User: An exposed phenylalanine, with an arginine and two leucines nearby, marks a site made mostly of strands on the major sperm protein of Trichuris. Here is a nanobody designed against it.

Target: MANHLTLPPNIDTTPADEIWLNGPCLITQSTSLQLINQGSKRLMWRIYADARNRYLVRPKKGVLKAKEKFNLFVLCYPFPFRPDSPNTDTLTIEWTEATENHDHFDEDWFTKSRVARRKNINVSFNP

Starting nanobody: EVQLVESGGGLVQAGGSLRLSCVASGIIFDDLLLAWYRQPPGNERDWVATIYQKLANYADSVKGRFTVSRDNAKNTLYLQMNSLEPEDTATYYCWDADREIWGQGTLVTVSS

Predicted complex (target, then binder):
Amino acid sequence: MANHLTLPPNIDTTPADEIWLNGPCLITQSTSLQLINQGSKRLMWRIYADARNRYLVRPKKGVLKAKEKFNLFVLCYPFPFRPDSPNTDTLTIEWTEATENHDHFDEDWFTKSRVARRKNINVSFNP
Amino acid sequence: EVQLVESGGGLVQAGGSLRLSCVASGIIFDDLLLAWYRQPPGNERDWVATIYQKLANYADSVKGRFTVSRDNAKNTLYLQMNSLEPEDTATYYCWDADREIWGQGTLVTVSS
């Protein structure tokens, strides 16, 4: 009999698909990204940016309890913004199901998890 | 030992103002990411505002009415709340993102 792996419940975000910052990117700016666990199981999560030198996200990891909403701080450093080029920067959220005893991120648990989900959040710039 | 202690809550009439304080001990305050959350009676904890250095972000429900600030010399985070509404009634918590610690909360009640 094959083992049956179940996907973790979803993490919803606000905004859902993308975060907005202001162009041109001449000053450091910040916005909020909300993580939402509408389910009944704890979710162990981490987040990172593909353009790591451009963005700071804090906190970068944690546990999202049942029905919990939690806001991340996203900071963008100045960079050579080109309004005529598409921005392809993303933030990636990864998560797996946690136990009822997990209150904090557990690196060993996350590394040993065989099933994780991912969500990409695009970074968009107002002209 | 790191501790966050909120104060300044109380009963206020709608339209009034309050200033909340959160004093931190046992930490270097200057580079912390700090936030205010609130928990209305019987509801989930909601984000209010976050501050890092000179940058602040606010929930839509409080923009223009609430101002978060910090005094690094006093290790104190502030929340100035103006034009208070009954819907602002909640226990207000400060939060340190780096250590993942919460204060014990201060109750704000806004009467109509």

How are edits to the nanobody compared?

Advisor: Each mutant is made from the running best and compared with it. All structures and outcomes are computed, with effects on binding read from how the modelled interfaces score, so nothing is measured. Numbering is sequential along each chain, not an antibody scheme.

User: What does p.Trp95Tyr/p.Glu100Asp do in CDR3?

Advisor: The score is essentially unchanged, and the start remains the running best. Tyr95 keeps tryptophan's contact with target Phe70 but loses Pro59. The shorter Asp100 still hydrogen-bonds to target His104 and now also rests against it. Elsewhere, binder Leu55 leaves target Ser30.

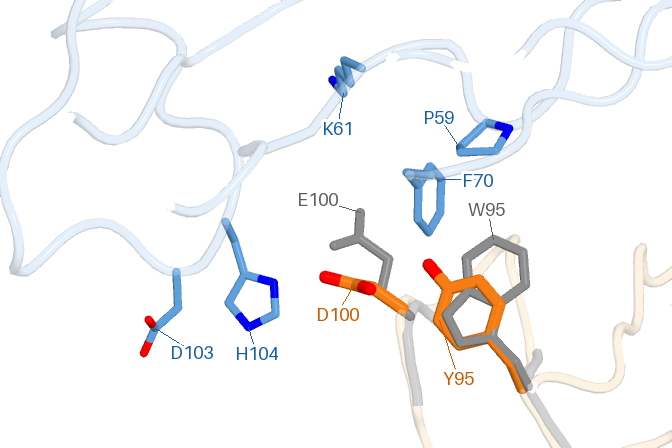
The p.Trp95Tyr/p.Glu100Asp mutant near target Pro59, Phe70 and His104, with old side chains gray, new ones orange and target residues blue. The close-ups each come from a single predicted structure, whose polar contacts are dashed; the text follows the consensus of the predictions, so the two can differ.

User: And p.Tyr52Lys/p.Leu55Arg in CDR2?

Advisor: It is far inferior by the score, with no reliable pose. Tyr52 lies against target Leu56, Phe73 and Leu75 and hydrogen-bonds to Arg58, while Leu55 touches target Ser30 and Leu75. Two positive charges probably suit this greasy, arginine-edged patch poorly.

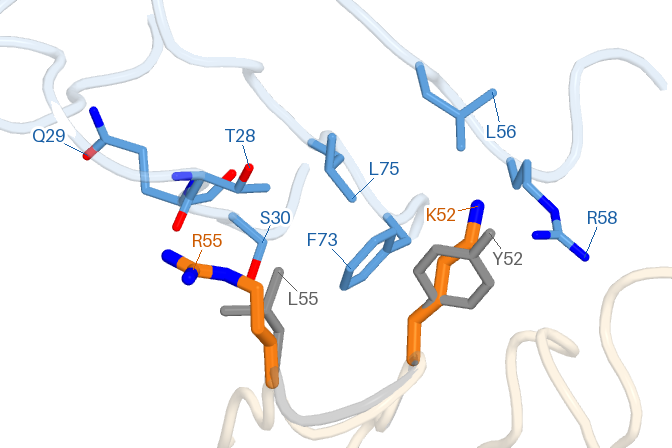
The p.Tyr52Lys/p.Leu55Arg edits laid onto the earlier pose, near target Arg58, Phe73 and Leu75.

User: What about p.Asp31Ser/p.Asp98Tyr?

Advisor: The modelled interface deteriorates sharply, and placement becomes uncertain. Asp31 in CDR1 only grazes target Arg58, but Asp98 in CDR3 forms a salt bridge with it. Removing both negative charges plausibly leaves that arginine uncompensated.

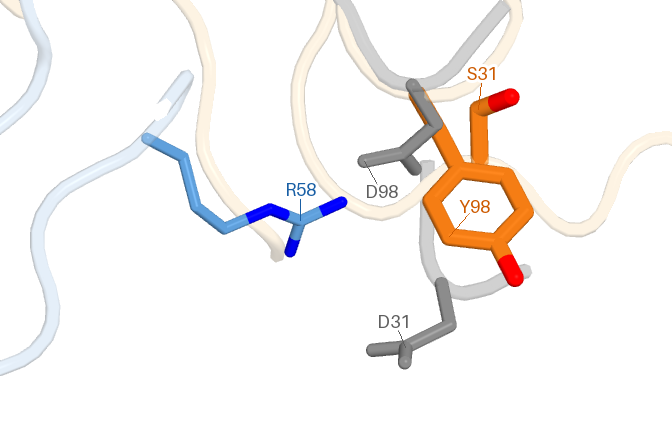
The p.Asp31Ser/p.Asp98Tyr edits laid onto the earlier pose, beside target Arg58.

User: How does p.Asn57Arg fare in CDR2?

Advisor: It is predicted to impair binding severely, and no dependable complex emerges. Asn57 hydrogen-bonds to both the backbone and side chain of target Ser30 and contacts Thr31. Arginine may be too long to reproduce that close polar fit.

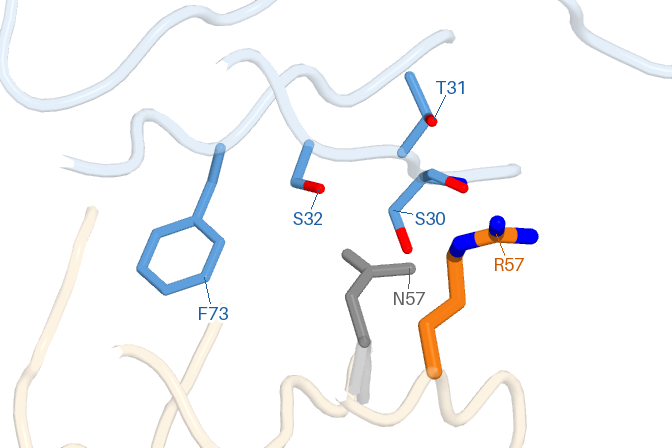
The p.Asn57Arg edit near target Ser30, Thr31 and Phe73.

User: And p.Glu100Lys?

Advisor: The score is far inferior, and the pose is unresolved. Glu100 hydrogen-bonds to target His104, as aspartate also can. Lysine cannot accept a hydrogen bond and brings positive charge toward target Lys61, either of which could matter.

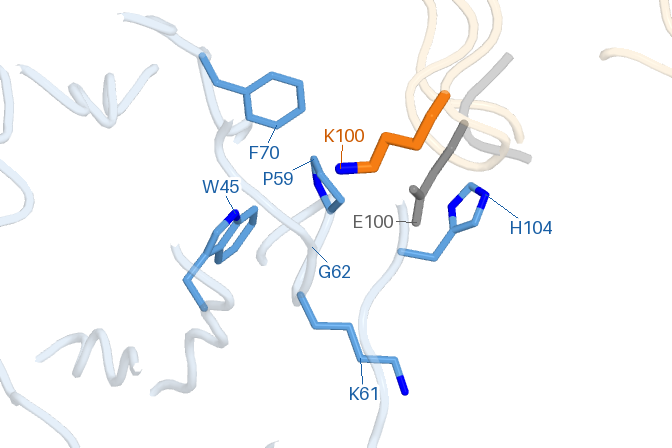
The p.Glu100Lys edit near target Lys61 and His104.

User: What happens with p.Leu33Arg/p.Asn57Gly?

Advisor: The modelled interface deteriorates greatly, leaving no trustworthy pose. Leu33 in CDR1 sits against target Arg58 and Phe73, so arginine there risks charge repulsion. Glycine also removes the side chain that bonds to target Ser30. The two effects cannot be separated.

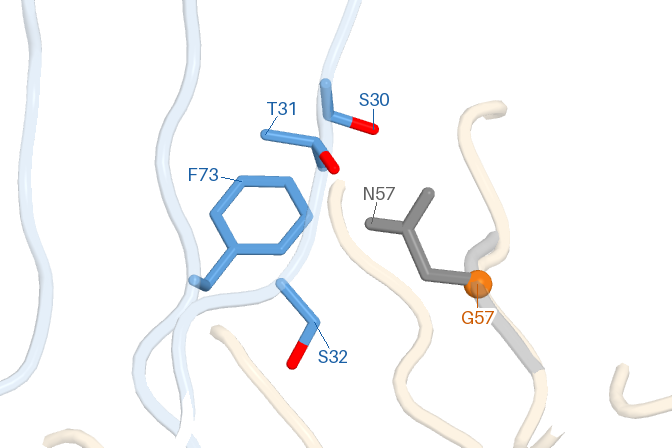
The p.Asn57Gly edit laid onto the earlier pose, near target Ser30 and Thr31.

User: And p.Leu32Phe/p.Leu33Pro in CDR1?

Advisor: This mutant is inferior by the score. Phe32 only brushes target Arg58, as leucine does, and Pro33 retains target Arg58 and Phe73. Farther away, framework Asp46 loses its salt bridge to target Lys69, although the local contacts do not explain why.

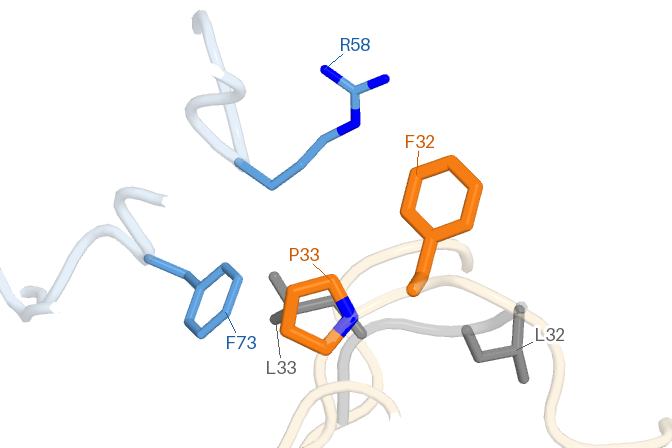
The p.Leu32Phe/p.Leu33Pro edits beside target Arg58 and Phe73.

User: What about p.Asp31Asn/p.Tyr52Gly?

Advisor: Binding is predicted to be heavily impaired, with no settled pose. Asp31 has little contact to lose, whereas glycine removes the ring covering target Leu56, Phe73 and Leu75. That gap is the likelier cause, though neither edit is isolated.

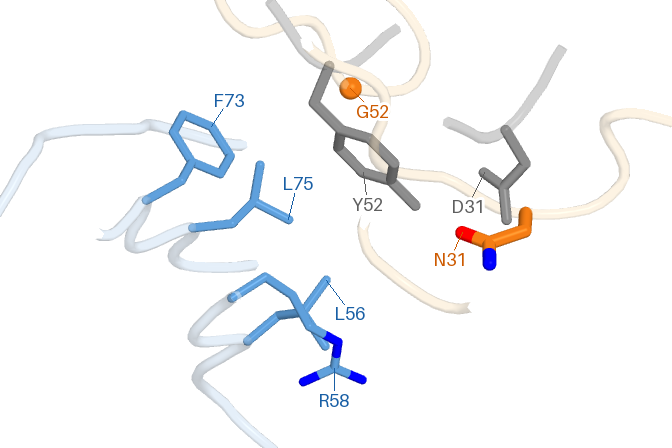
The p.Asp31Asn/p.Tyr52Gly edits near target Leu56, Arg58, Phe73 and Leu75.

User: And p.Leu55Phe/p.Ala56Ile in CDR2?

Advisor: The modelled interface improves, making this the running best. Phe55 keeps leucine's contacts with target Ser30 and Leu75 and also reaches Thr28 and Phe73. Binder position 56 has no consistent contact before or after, and Asn57 loses its bond to the target Ser30 backbone. The broader ring plausibly helps, but the gain belongs to the pair.

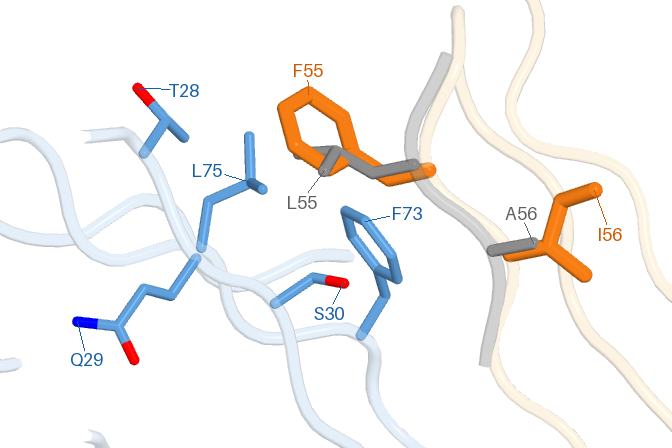
The p.Leu55Phe/p.Ala56Ile edits near target Thr28, Ser30, Phe73 and Leu75.

User: What does p.Leu33Phe/p.Asp98His do?

Advisor: It is far inferior by the score and cannot be placed reliably. Both original residues meet target Arg58. Histidine gives up the negative charge of the salt bridge, and phenylalanine may crowd the space beside target Phe73.

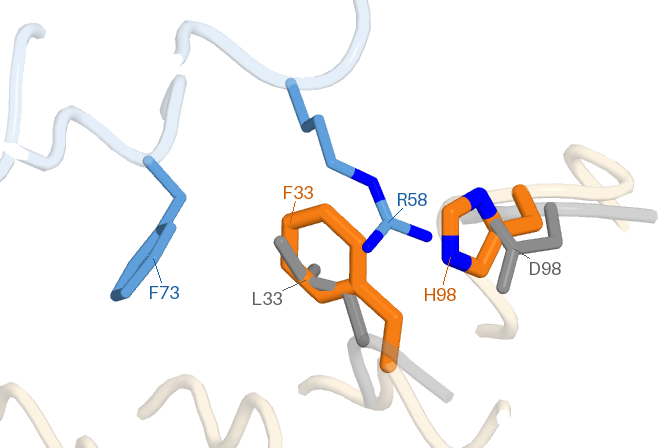
The p.Leu33Phe/p.Asp98His edits laid onto the earlier pose, beside target Arg58 and Phe73.

User: And p.Thr50Val/p.Tyr52Glu in CDR2?

Advisor: The modelled interface deteriorates drastically, with no credible pose. Thr50 touches target Phe73, and valine is similar in size. Glutamate might pair with target Arg58, but it replaces a ring lying on Leu56 and Phe73 with a charge, probably a poor trade.

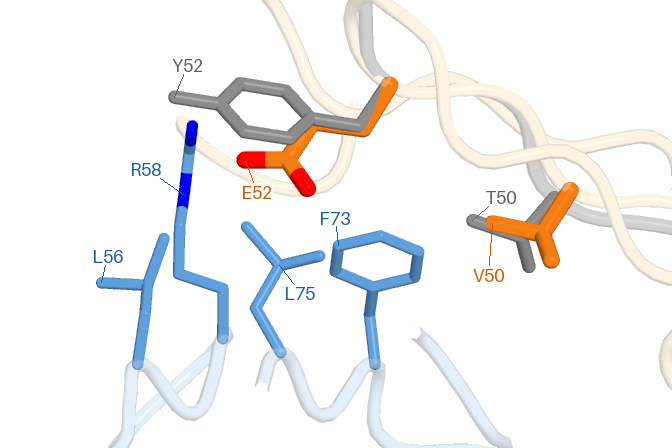
The p.Thr50Val/p.Tyr52Glu edits laid onto the earlier pose, near target Leu56, Arg58 and Phe73.

User: How about p.Leu33Thr/p.Tyr52Phe?

Advisor: It is predicted to impair binding greatly. Phe52 keeps tyrosine's packing and adds target Leu75, but Thr33 loses target Phe73 and only skims Arg58 and Pro59. The nanobody shifts: its Glu44 gains a salt bridge to target Arg42, while Tyr37, Trp47 and Phe55 lose contacts with target Asn71, Ser32 and Thr28, respectively. Weaker packing at binder position 33 may be responsible, though the missing tyrosine hydroxyl could contribute.

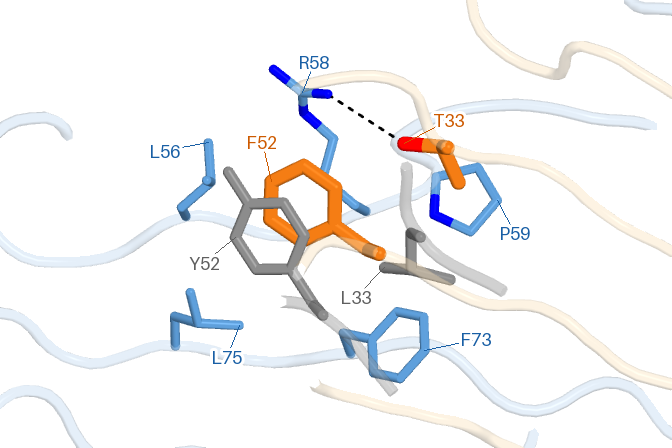
The p.Leu33Thr/p.Tyr52Phe edits near target Arg58, Pro59 and Phe73.

User: What does p.Asn57Arg do with Phe55 and Ile56 in place?

Advisor: The mutant is inferior by the score, though it holds a pose this time. Arg57 touches target Ser30, Thr31 and Phe73 but lacks asparagine's hydrogen bond to Ser30, and framework Trp47 leaves target Ser32. The extra reach apparently fails to repay those losses.

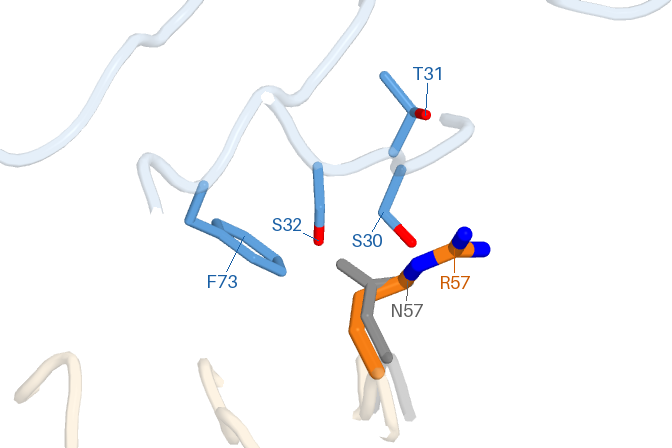
The p.Asn57Arg edit near target Ser30, Thr31, Ser32 and Phe73.

User: And p.Leu33Ile/p.Asn57Ser?

Advisor: The modelled interface deteriorates severely, and the pose is indeterminate. Isoleucine branches closer to the backbone and may fit less well against target Arg58 and Phe73. Serine may be too short to bond with target Ser30. Even conservative edits can be costly together.

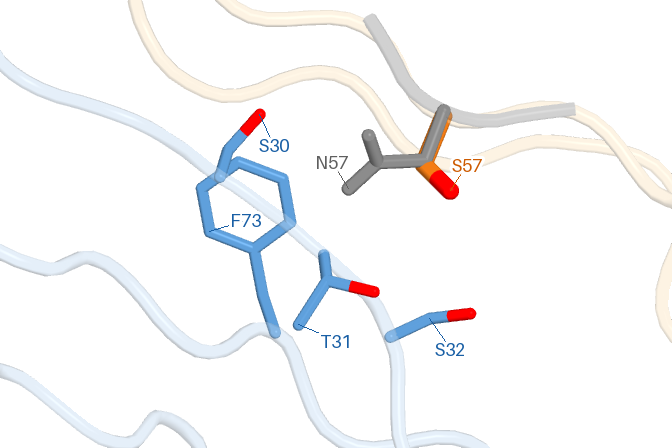
The p.Asn57Ser edit near target Ser30 and Thr31.

User: What about p.Asp31Ala/p.Asn57Tyr?

Advisor: The score is far inferior, without a convincing pose. Alanine removes a charge on the fringe of target Arg58, and tyrosine puts a bulky ring where a compact amide meets target Ser30 and Thr31. A need for asparagine's particular shape would fit every mutant at binder position 57.

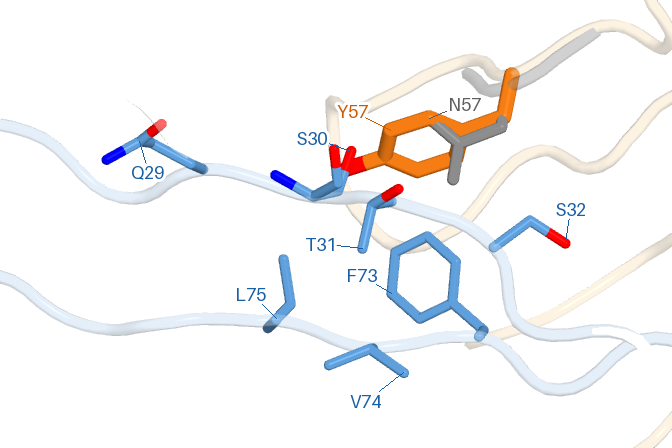
The p.Asn57Tyr edit laid onto the earlier pose, near target Ser30, Thr31 and Phe73.

User: And p.Asp31Tyr/p.Phe55Ile?

Advisor: This pair is predicted to impair binding badly, and no firm pose results. Isoleucine probably cannot span target Thr28, Ser30, Phe73 and Leu75 as Phe55 does. However, every mutant lacking Asp31 also scores poorly, always with a second edit, so that residue may matter more than its faint contact with target Arg58 suggests.

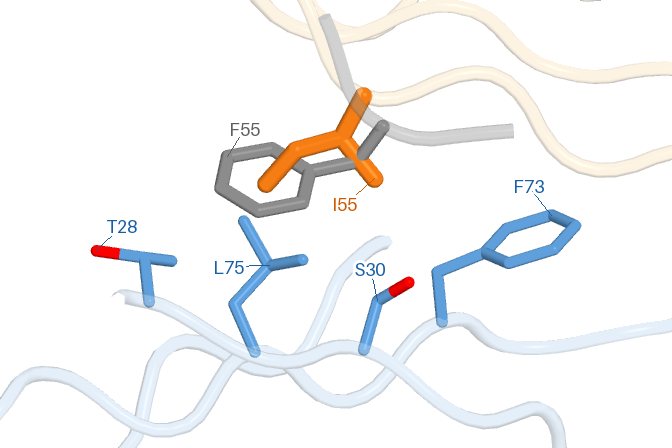
The p.Phe55Ile edit near target Thr28, Ser30, Phe73 and Leu75.

User: What happens with p.Phe29Thr/p.Gln53Arg?

Advisor: It is superior by the score and becomes the running best. Neither position, in CDR1 and CDR2 respectively, contacts the target consistently before or after. Framework Asp46 gains a hydrogen bond to target Gln34, but the contacts do not show how the edits bring this about.

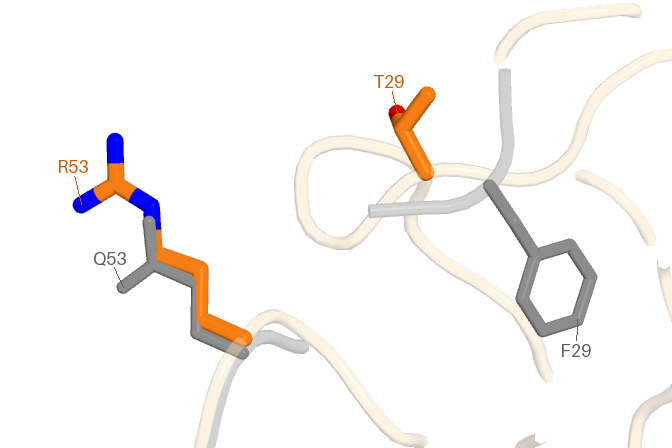
The p.Phe29Thr/p.Gln53Arg edits, with no target residue close enough to be drawn.

User: And p.Trp95His in CDR3?

Advisor: It is predicted to improve binding and is carried forward. Histidine rests against target Phe70, just as tryptophan does in the running best. A smaller, more polar ring may sit more comfortably there, but the unchanged contact offers no clear explanation.

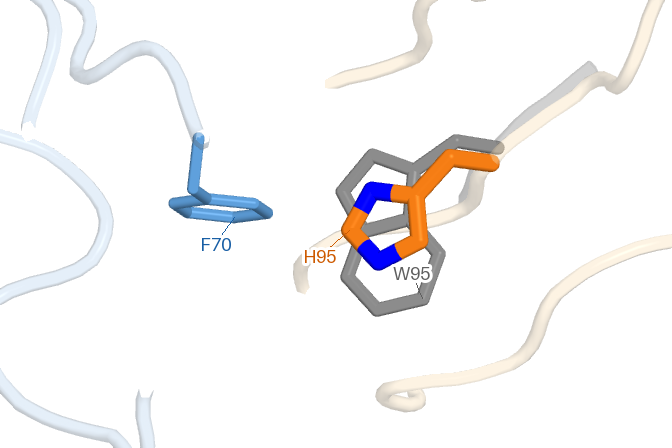
The p.Trp95His edit beside target Phe70.

User: Which design is best overall?

Advisor: The one carrying p.Phe29Thr/p.Gln53Arg/p.Leu55Phe/p.Ala56Ile/p.Trp95His. It is far superior to the start by the score, and its interface is modelled with confidence.

Final nanobody: EVQLVESGGGLVQAGGSLRLSCVASGIITDDLLLAWYRQPPGNERDWVATIYRKFINYADSVKGRFTVSRDNAKNTLYLQMNSLEPEDTATYYCHDADREIWGQGTLVTVSS

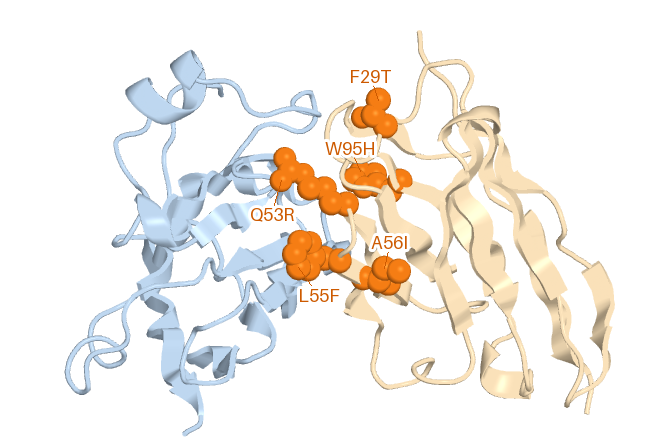
The whole final complex, with the target pale blue, the nanobody pale orange and side chains that differ from the start as orange spheres.

User: What does this target want from a binder?

Advisor: The predictions favor hydrophobic cover around target Phe73, supplied by leucine at binder position 33 and aromatic rings at 52 and 55, which also reach target Leu56 and Leu75. Around that core, they favor binder Asp98 pairing with target Arg58, Asn57 bonding to target Ser30, and an acidic residue at 100 facing target His104.

Target Phe70 is met by binder His95, the favored ring at that position, along with framework Tyr37 and Trp102. The framework also contributes Trp47 against target Ser32 and Asn71, and Asp46 bonding to target Gln34 and Lys69.

The predictions disfavor arginine at binder position 57 and lysine at 100. With less certainty, because the edits come in pairs, they argue against putting charges on the hydrophobic patch, replacing Leu33 or Tyr52, and removing the aspartates near target Arg58.